Scientist: The target is the flagellar secretion chaperone FliS from Nitrospirota: MKNEAVTQYRENNIASASPEETVLMLYNGAIKFLRDALGEVGRNTENKIILIDKSLKIIEYLQSCLNMEKGGEIAHNLNDLYDYIMVQITRANFKNDATMINEVIRLLLPIRDAWAEICRKGSRKPSPLPYGGKSEEAQSTKKIAVSV

The starting nanobody, numbered sequentially along its chain, is: QVQLVESGGGSVQAGGSLRLSCAASGYTSSINSYGWFRQAPGKEREGVAALNIRAGITYYADSVKGRFTVSLDNAKNTVYLQMNSLKPEDTALYYCAARVGPRKYAIVYPGNAYWGQGTQVTVSA

Folding the sequences together gives this model.
Amino acid sequence: MKNEAVTQYRENNIASASPEETVLMLYNGAIKFLRDALGEVGRNTENKIILIDKSLKIIEYLQSCLNMEKGGEIAHNLNDLYDYIMVQITRANFKNDATMINEVIRLLLPIRDAWAEICRKGSRKPSPLPYGGKSEEAQSTKKIAVSV
Amino acid sequence: QVQLVESGGGSVQAGGSLRLSCAASGYTSSINSYGWFRQAPGKEREGVAALNIRAGITYYADSVKGRFTVSLDNAKNTVYLQMNSLKPEDTALYYCAARVGPRKYAIVYPGNAYWGQGTQVTVSA
Repeated sequence: MKNEAVTQYRENNIASASPEETVLMLYNGAIKFLRDALGEVGRNTENKIILIDKSLKIIEYLQSCLNMEKGGEIAHNLNDLYDYIMVQITRANFKNDATMINEVIRLLLPIRDAWAEICRKGSRKPSPLPYGGKSEEAQSTKKIAVSV
Repeated sequence: QVQLVESGGGSVQAGGSLRLSCAASGYTSSINSYGWFRQAPGKEREGVAALNIRAGITYYADSVKGRFTVSLDNAKNTVYLQMNSLKPEDTALYYCAARVGPRKYAIVYPGNAYWGQGTQVTVSA
């Protein structure tokens, strides 16, 4: 793609992504890096560690985006879960096999699937009215003030 | 920018103890993680223990869990590795490493860290 087309595509893509779709993309990215790290077990130890660290960075970003003031119990529970996941990702760094990496993927998958369902419902129904914090993209996009 | 100097290595009989020290100097306020690594002759360098400073969490390899303890003296910018119940298999060159940056859960690896020169630990049967 040419520079102008790539720039316009990125701007349009970012502007059109819902907060929920952004969260789903981040979960998919974190899981992809862990799956790629599985492929490096026993093959390239340094690259395995780099890939695990990339997944860790995504989870840290997801945690930093939580609205702890308005997200209620769900935000607090996710915050604690992200801390647990990041500890487990860091511990997986010290394993010589796939066991701990697979365990982290198993923790992430149900949560990612829940976000995928949220995105499917939102993309299938036009909203007749703008509603509270869940769909207010203009105020909560990248500065994400929503429940995640 | 950050310099690391290990000390405390030596020779000890199996079952003995040693305490390694790693003194950090330079821009130490930017350090977010420390790691201890070791390399035995003919083997890859392996992670032994790590500490995330802001998280206050320590990590250990399975082979040393329950025998080794990593700790930090923030006032002295010195990280320690207390090694108890030493085995001949623990014989290696031990390295201290430090990663800088703002992250709470940073992982130390060769391409993202400052490294010391290493200190030898030898455990005789």

Colleague: Nothing here has been made or measured; all structures and binding effects are predictions.

Scientist: Is R103K+A106G a gain-of-affinity change?

Colleague: No, predicted affinity falls sharply. In CDR3, R103 forms salt bridges with the target's D53 and E60, while A106 has no steady contact. Lysine keeps the charge but has a smaller bonding group, and glycine may loosen the loop. The mutant has no reliable pose, so the cause is unclear.

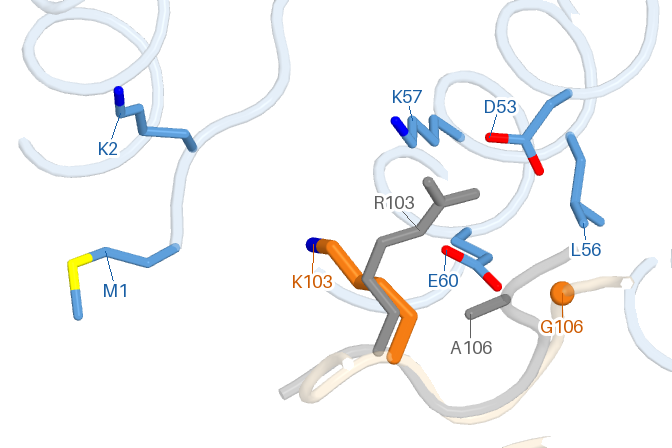
R103K+A106G near the target's D53, K57 and E60, with old side chains gray, new ones orange and target residues blue. Dashes in these pictures mark polar contacts in a single prediction; the text counts only contacts that most of the models share.

Scientist: Good or bad for binding: Y105V+Y109T?

Colleague: Very bad, the predictions say. In CDR3, Y105 rests on the target's L56, M86 and V87 and hydrogen-bonds to D83, while Y109 covers I49, I50 and D53. No convincing pose remains, perhaps because small side chains cannot cover those largely hydrophobic patches.

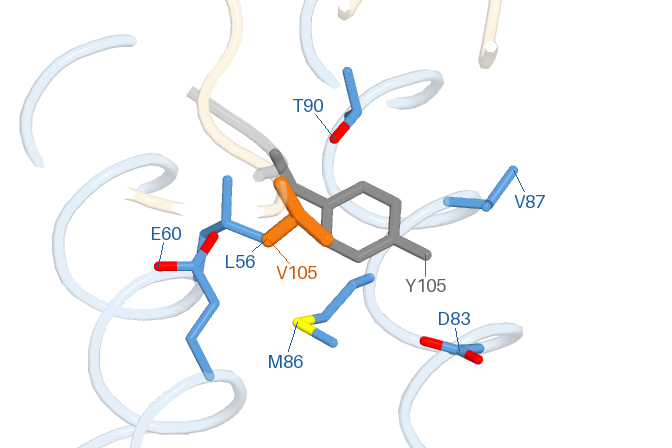
Y105V, laid onto the earlier pose, near the target's L56, D83, M86 and V87.

Scientist: Does Y59M+Y105G weaken or strengthen the grip?

Colleague: It greatly weakens the predicted grip. Y59, in CDR2, lies against the target's T90, R91 and F94. Methionine replaces that ring with a flexible chain, glycine removes the side chain at 105, and the placement becomes uncertain.

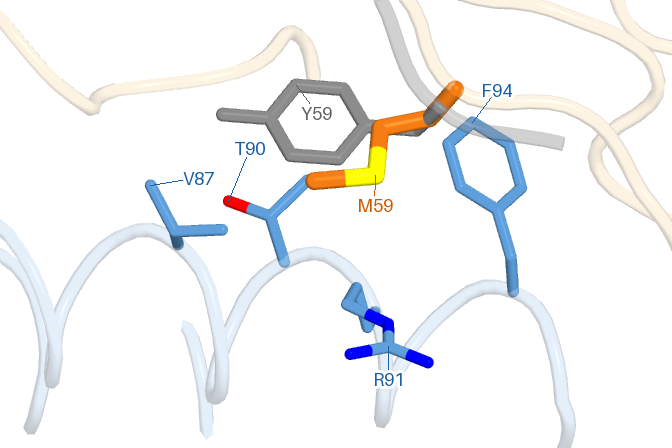
Y59M near the target's T90, R91 and F94.

Scientist: With Y59S+R103V, does the binder become less sticky?

Colleague: No, it is predicted to be about equally sticky. S59 still touches the target's R91 and F94, and V103 trades the salt bridges for packing on E60 and M86. The pose shifts, costing Y105 its hydrogen bond. New contacts may compensate: binder F37 meets target F94, binder T58's backbone bonds to R91, and binder R99 pairs with E60. The starting design remains the incumbent.

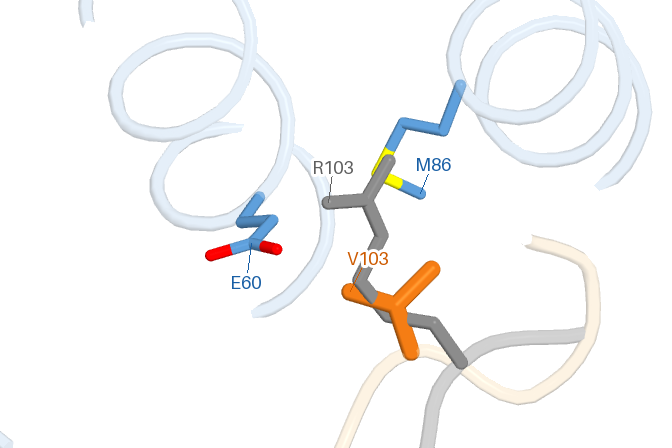
R103V near the target's E60 and M86, with the old binder laid onto the new pose.

Scientist: I'm worried N52T+R103K might wreck binding. Should I be?

Colleague: Yes, binding is predicted to be far worse. N52, in CDR2, only grazes the target's T90, yet the mutant finds no dependable pose. Lysine at 103 is again suspect, but it has not appeared alone.

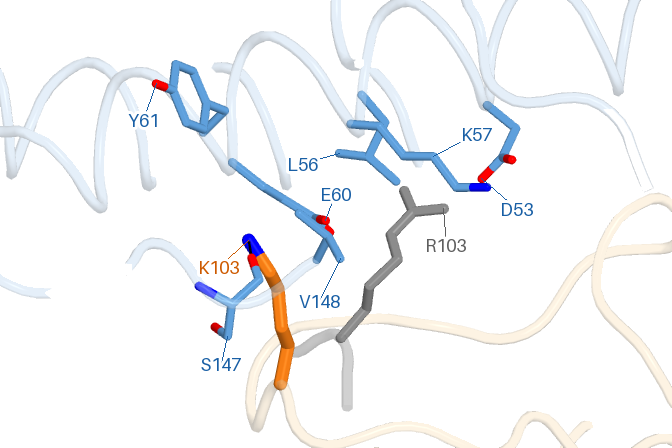
R103K near the target's D53, K57 and E60.

Scientist: Does R103G+I107L gain affinity?

Colleague: No, it reduces predicted affinity. Glycine gives up both salt bridges. In CDR3, I107 packs against the target's D53, L56, T90 and N93, whereas leucine here keeps only the last two. Either loss could contribute.

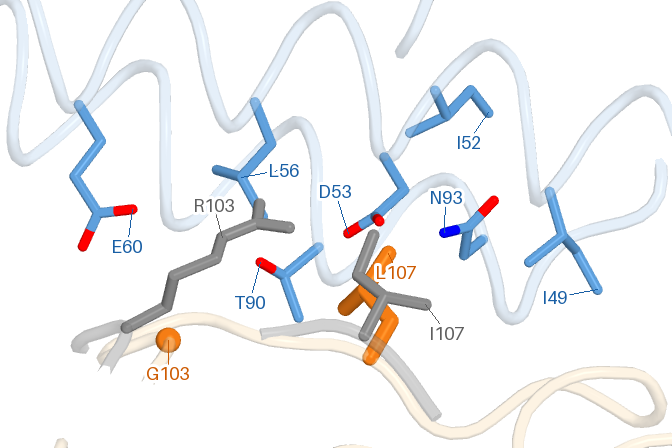
R103G+I107L near the target's D53, L56, E60, T90 and N93.

Scientist: Is A50S+R103F good or bad for binding?

Colleague: Very bad, as modelled, with no trustworthy pose. In CDR2, A50 sits against the target's F94, where a polar serine may fit poorly. Phenylalanine at 103 cannot form salt bridges with the target's acids.

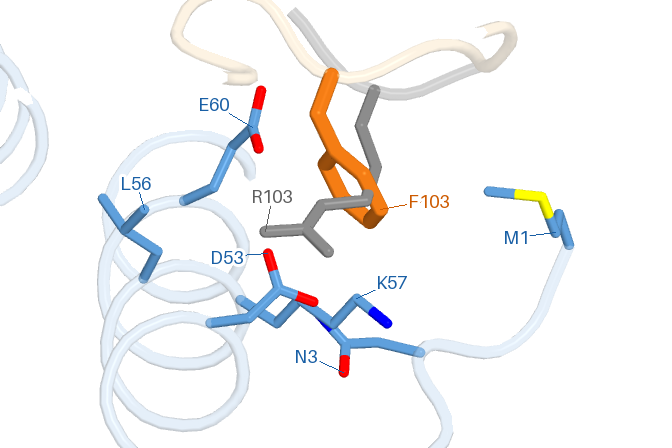
R103F near the target's D53, K57 and E60.

Scientist: Would S33A+R103G+I107V weaken or strengthen the hold?

Colleague: The predicted hold is much weaker. Position 33, in CDR1, has no steady contact either way. G103 merely brushes the target's E60, and the shorter V107 keeps only T90. Binder Y105 gains a backbone hydrogen bond to T90, but binder R99 now sits near the target's K57, where like charges may repel.

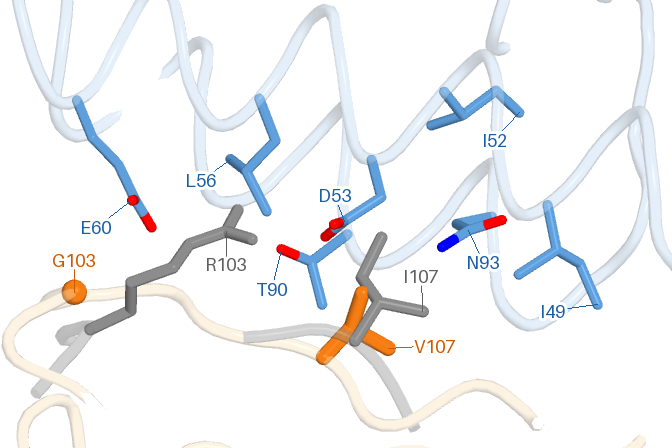
R103G+I107V near the target's D53, L56, E60 and T90.

Scientist: Does Y59F+Y105N make the binder less sticky?

Colleague: Yes, far less sticky in the prediction, and no clear pose emerges. Phenylalanine keeps the ring at 59. Asparagine at 105 can hydrogen-bond, but probably cannot replace a ring against the target's L56, M86 and V87.

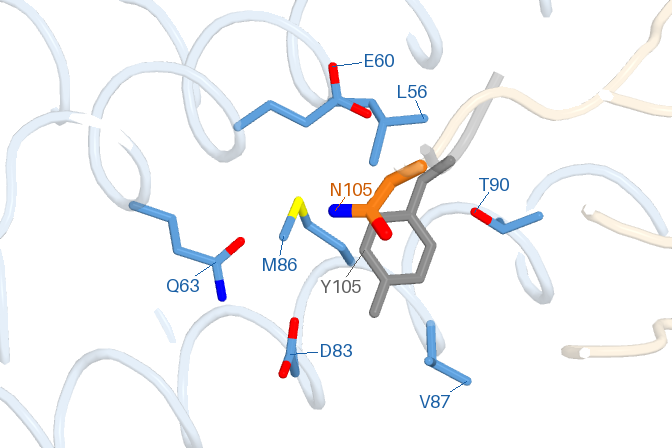
Y105N, laid onto the earlier pose, near the target's L56, D83, M86 and V87.

Scientist: Should I worry about I57L+Y105R?

Colleague: Yes, predicted binding worsens greatly. I57, in CDR2, only skims the target's V87. Arginine at 105 might pair with the target's D83, but it brings charge to a hydrophobic patch. Without a credible pose, that explanation is tentative.

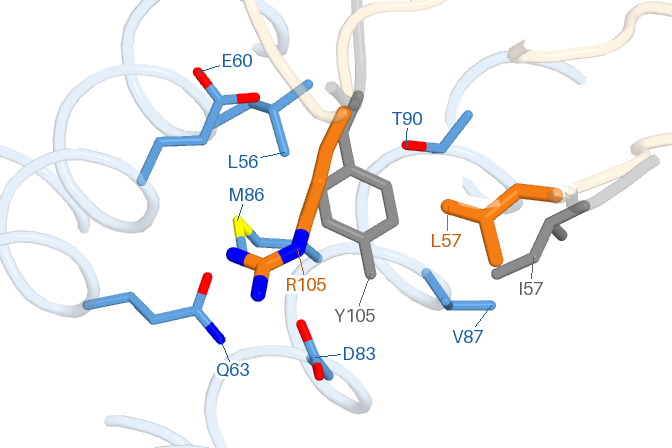
I57L+Y105R, laid onto the earlier pose, near the target's D83, M86 and V87.

Scientist: Is Y105H+I107G+Y109P a gain in affinity?

Colleague: No, it is a large predicted loss, with no settled pose. Three CDR3 side chains that pack on the target's helices shrink together, and glycine and proline may also reshape the loop.

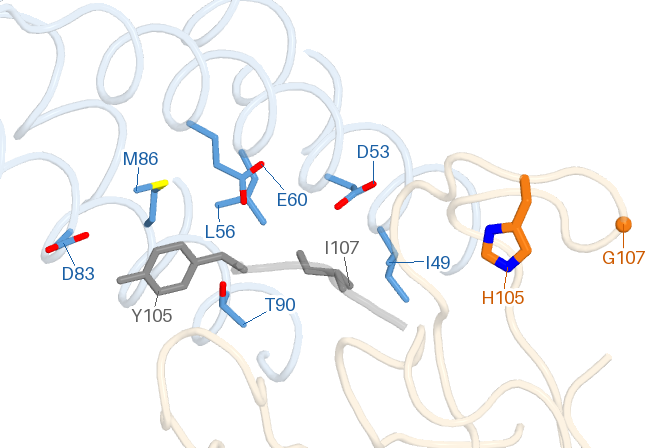
Y105H+I107G, laid onto the earlier pose, near the target's D53, L56, M86 and T90.

Scientist: Good or bad: R99A+I107L?

Colleague: Good, by prediction, and it becomes the incumbent. Alanine gives up CDR3 residue R99's salt bridge to the target's D53, while L107 keeps all four of isoleucine's partners. The contacts don't explain the gain, but that bridge appears dispensable.

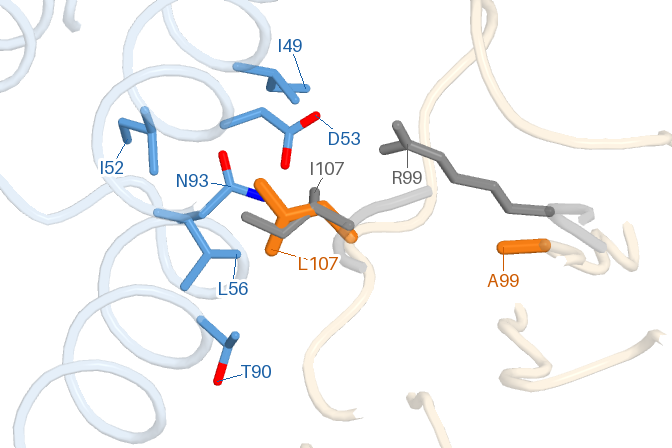
R99A+I107L near the target's D53, L56, T90 and N93.

Scientist: Does A106F+L107I+V108I loosen or tighten the new incumbent's grip?

Colleague: Neither, the predicted grip is essentially unchanged. F106 and I108, at CDR3 positions previously without steady contacts, just graze the target's T90 and I49, respectively. I107 adds the target's I52, and binder Y109 and P110 gain some packing, while Y105 loses its packing on D83. The incumbent stays.

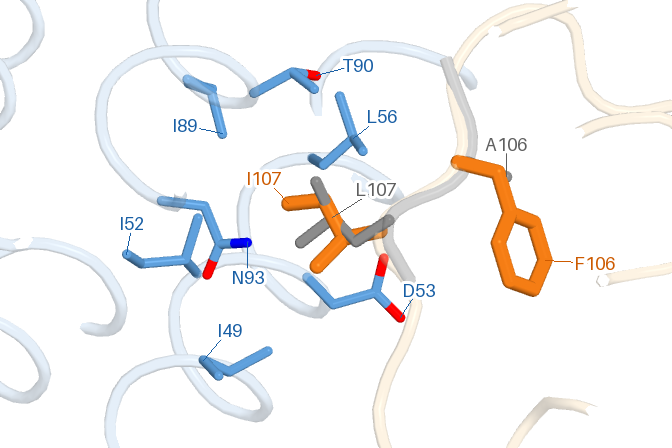
A106F+L107I near the target's I52, D53, L56 and T90.

Scientist: With Y59F+K104N, is the binder less sticky?

Colleague: Yes, much less, as computed. In the incumbent, Y59 hydrogen-bonds to the target's T90. Phenylalanine loses T90 and lies against R91, F94 and K95. In CDR3, N104 loses lysine's charge beside the target's D83, though both touch it only lightly. Binder Y105 also loses its bond to D83, and L107 leaves D53 and L56, suggesting a less well seated loop.

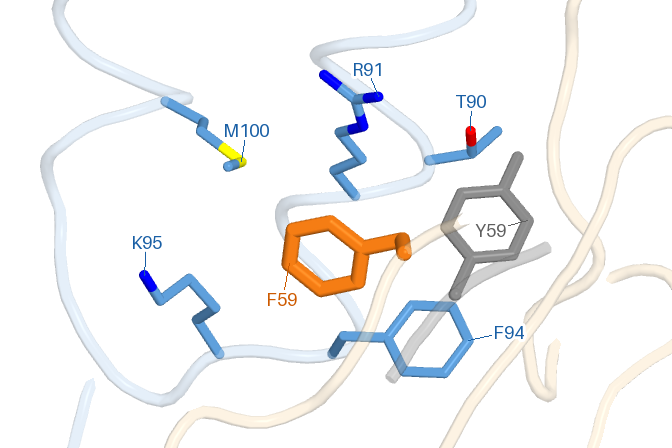
Y59F near the target's T90, R91, F94 and K95.

Scientist: Might S33A+L107I+V108I wreck binding?

Colleague: No, it is predicted to enhance it, and it takes over as incumbent. Positions 33 and 108 make no steady contact before or after, and I107 keeps the target's D53, L56 and N93 but loses T90. The contacts offer no explanation; an effect on the binder's own loops is possible.

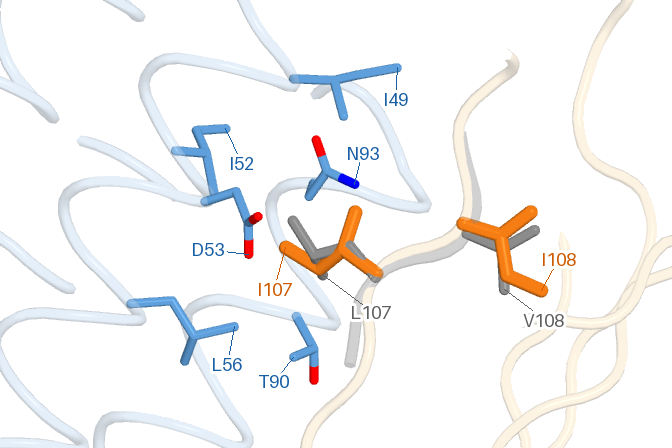
L107I+V108I near the target's D53, L56, T90 and N93.

Scientist: Does Y59I+Y109F raise affinity?

Colleague: Yes, predicted affinity improves, making this the incumbent. I59 gives up the hydrogen bond to the target's T90 but packs on T90, R91, F94 and now K95. F109 covers the target's I49, I50 and D53, where the incumbent's tyrosine reached only I49. Binder F37 meets F94 and T58's backbone bonds to R91, though I107 leaves D53 and binder D62 nears the like-charged D97. Broader hydrophobic packing may explain the gain, but neither mutation can be credited alone.

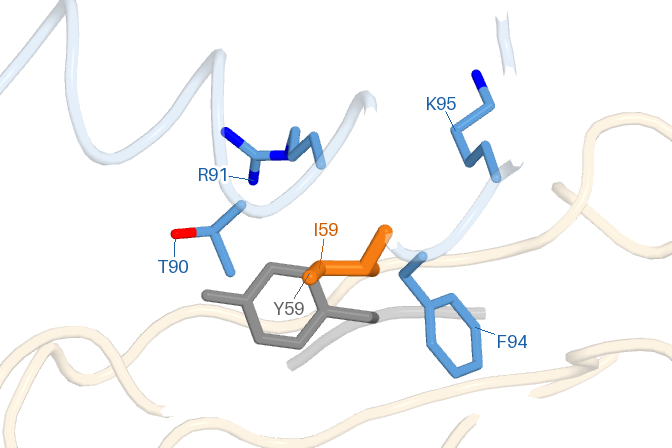
Y59I near the target's T90, R91, F94 and K95.

Scientist: Good or bad for binding: I57Y+P110K?

Colleague: Neither, in the prediction, so the incumbent stands. Y57 keeps isoleucine's contact with the target's V87 and adds a hydrogen bond to T90. In CDR3, K110 trades proline's packing on the target's I49 for a glancing touch on E46. Binder I107 gains I52 and D53 while F109 loses I50 and D53, so gains and losses may cancel.

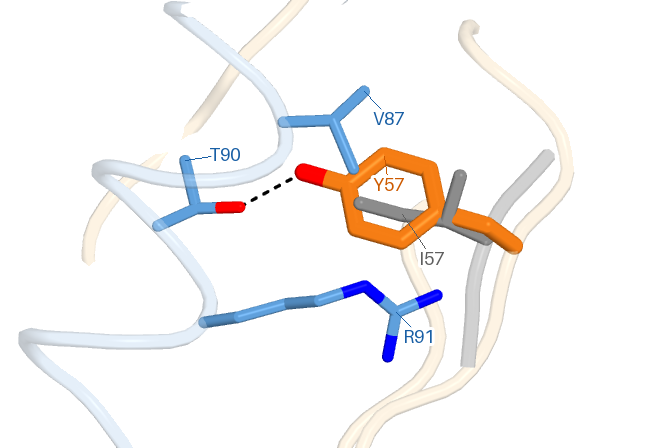
I57Y near the target's V87, T90 and R91.

Scientist: Which design is best overall?

Colleague: The one carrying S33A+Y59I+R99A+V108I+Y109F, with isoleucine restored at 107. It has a confidently modelled interface and is predicted to bind far better than the start: QVQLVESGGGSVQAGGSLRLSCAASGYTSSINAYGWFRQAPGKEREGVAALNIRAGITIYADSVKGRFTVSLDNAKNTVYLQMNSLKPEDTALYYCAAAVGPRKYAIIFPGNAYWGQGTQVTVSA

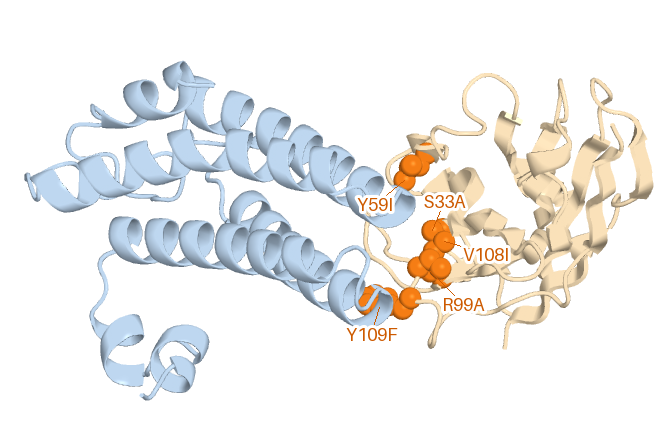
The final complex, target pale blue and binder pale orange, with side chains that differ from the start as orange spheres.

Scientist: What does this target want from a binder?

Colleague: The predictions favor hydrophobic coverage of its helices, with charged partners alongside. Keep Y105 over the target's L56, M86 and V87, bonded to D83. Every mutant replacing it loses a reliable pose, though each carries other mutations too. An aromatic at 109 suits the target's I49 and I50, and isoleucine or leucine at 107 suits L56.

Around the target's F94, the best design places F37, A50 and I59, with D62 pairing with the target's K95. Its R103 bridges the target's D53 and E60, and K104 bridges D83. Arginine is the safest choice at 103, although valine is tolerated alongside Y59S in a shifted pose. R99 is not needed.

The predictions argue against shrinking the side chains at 105, 107 and 109, and against assuming that conservative swaps are harmless: every mutant containing R103K or Y59F is predicted to bind far worse.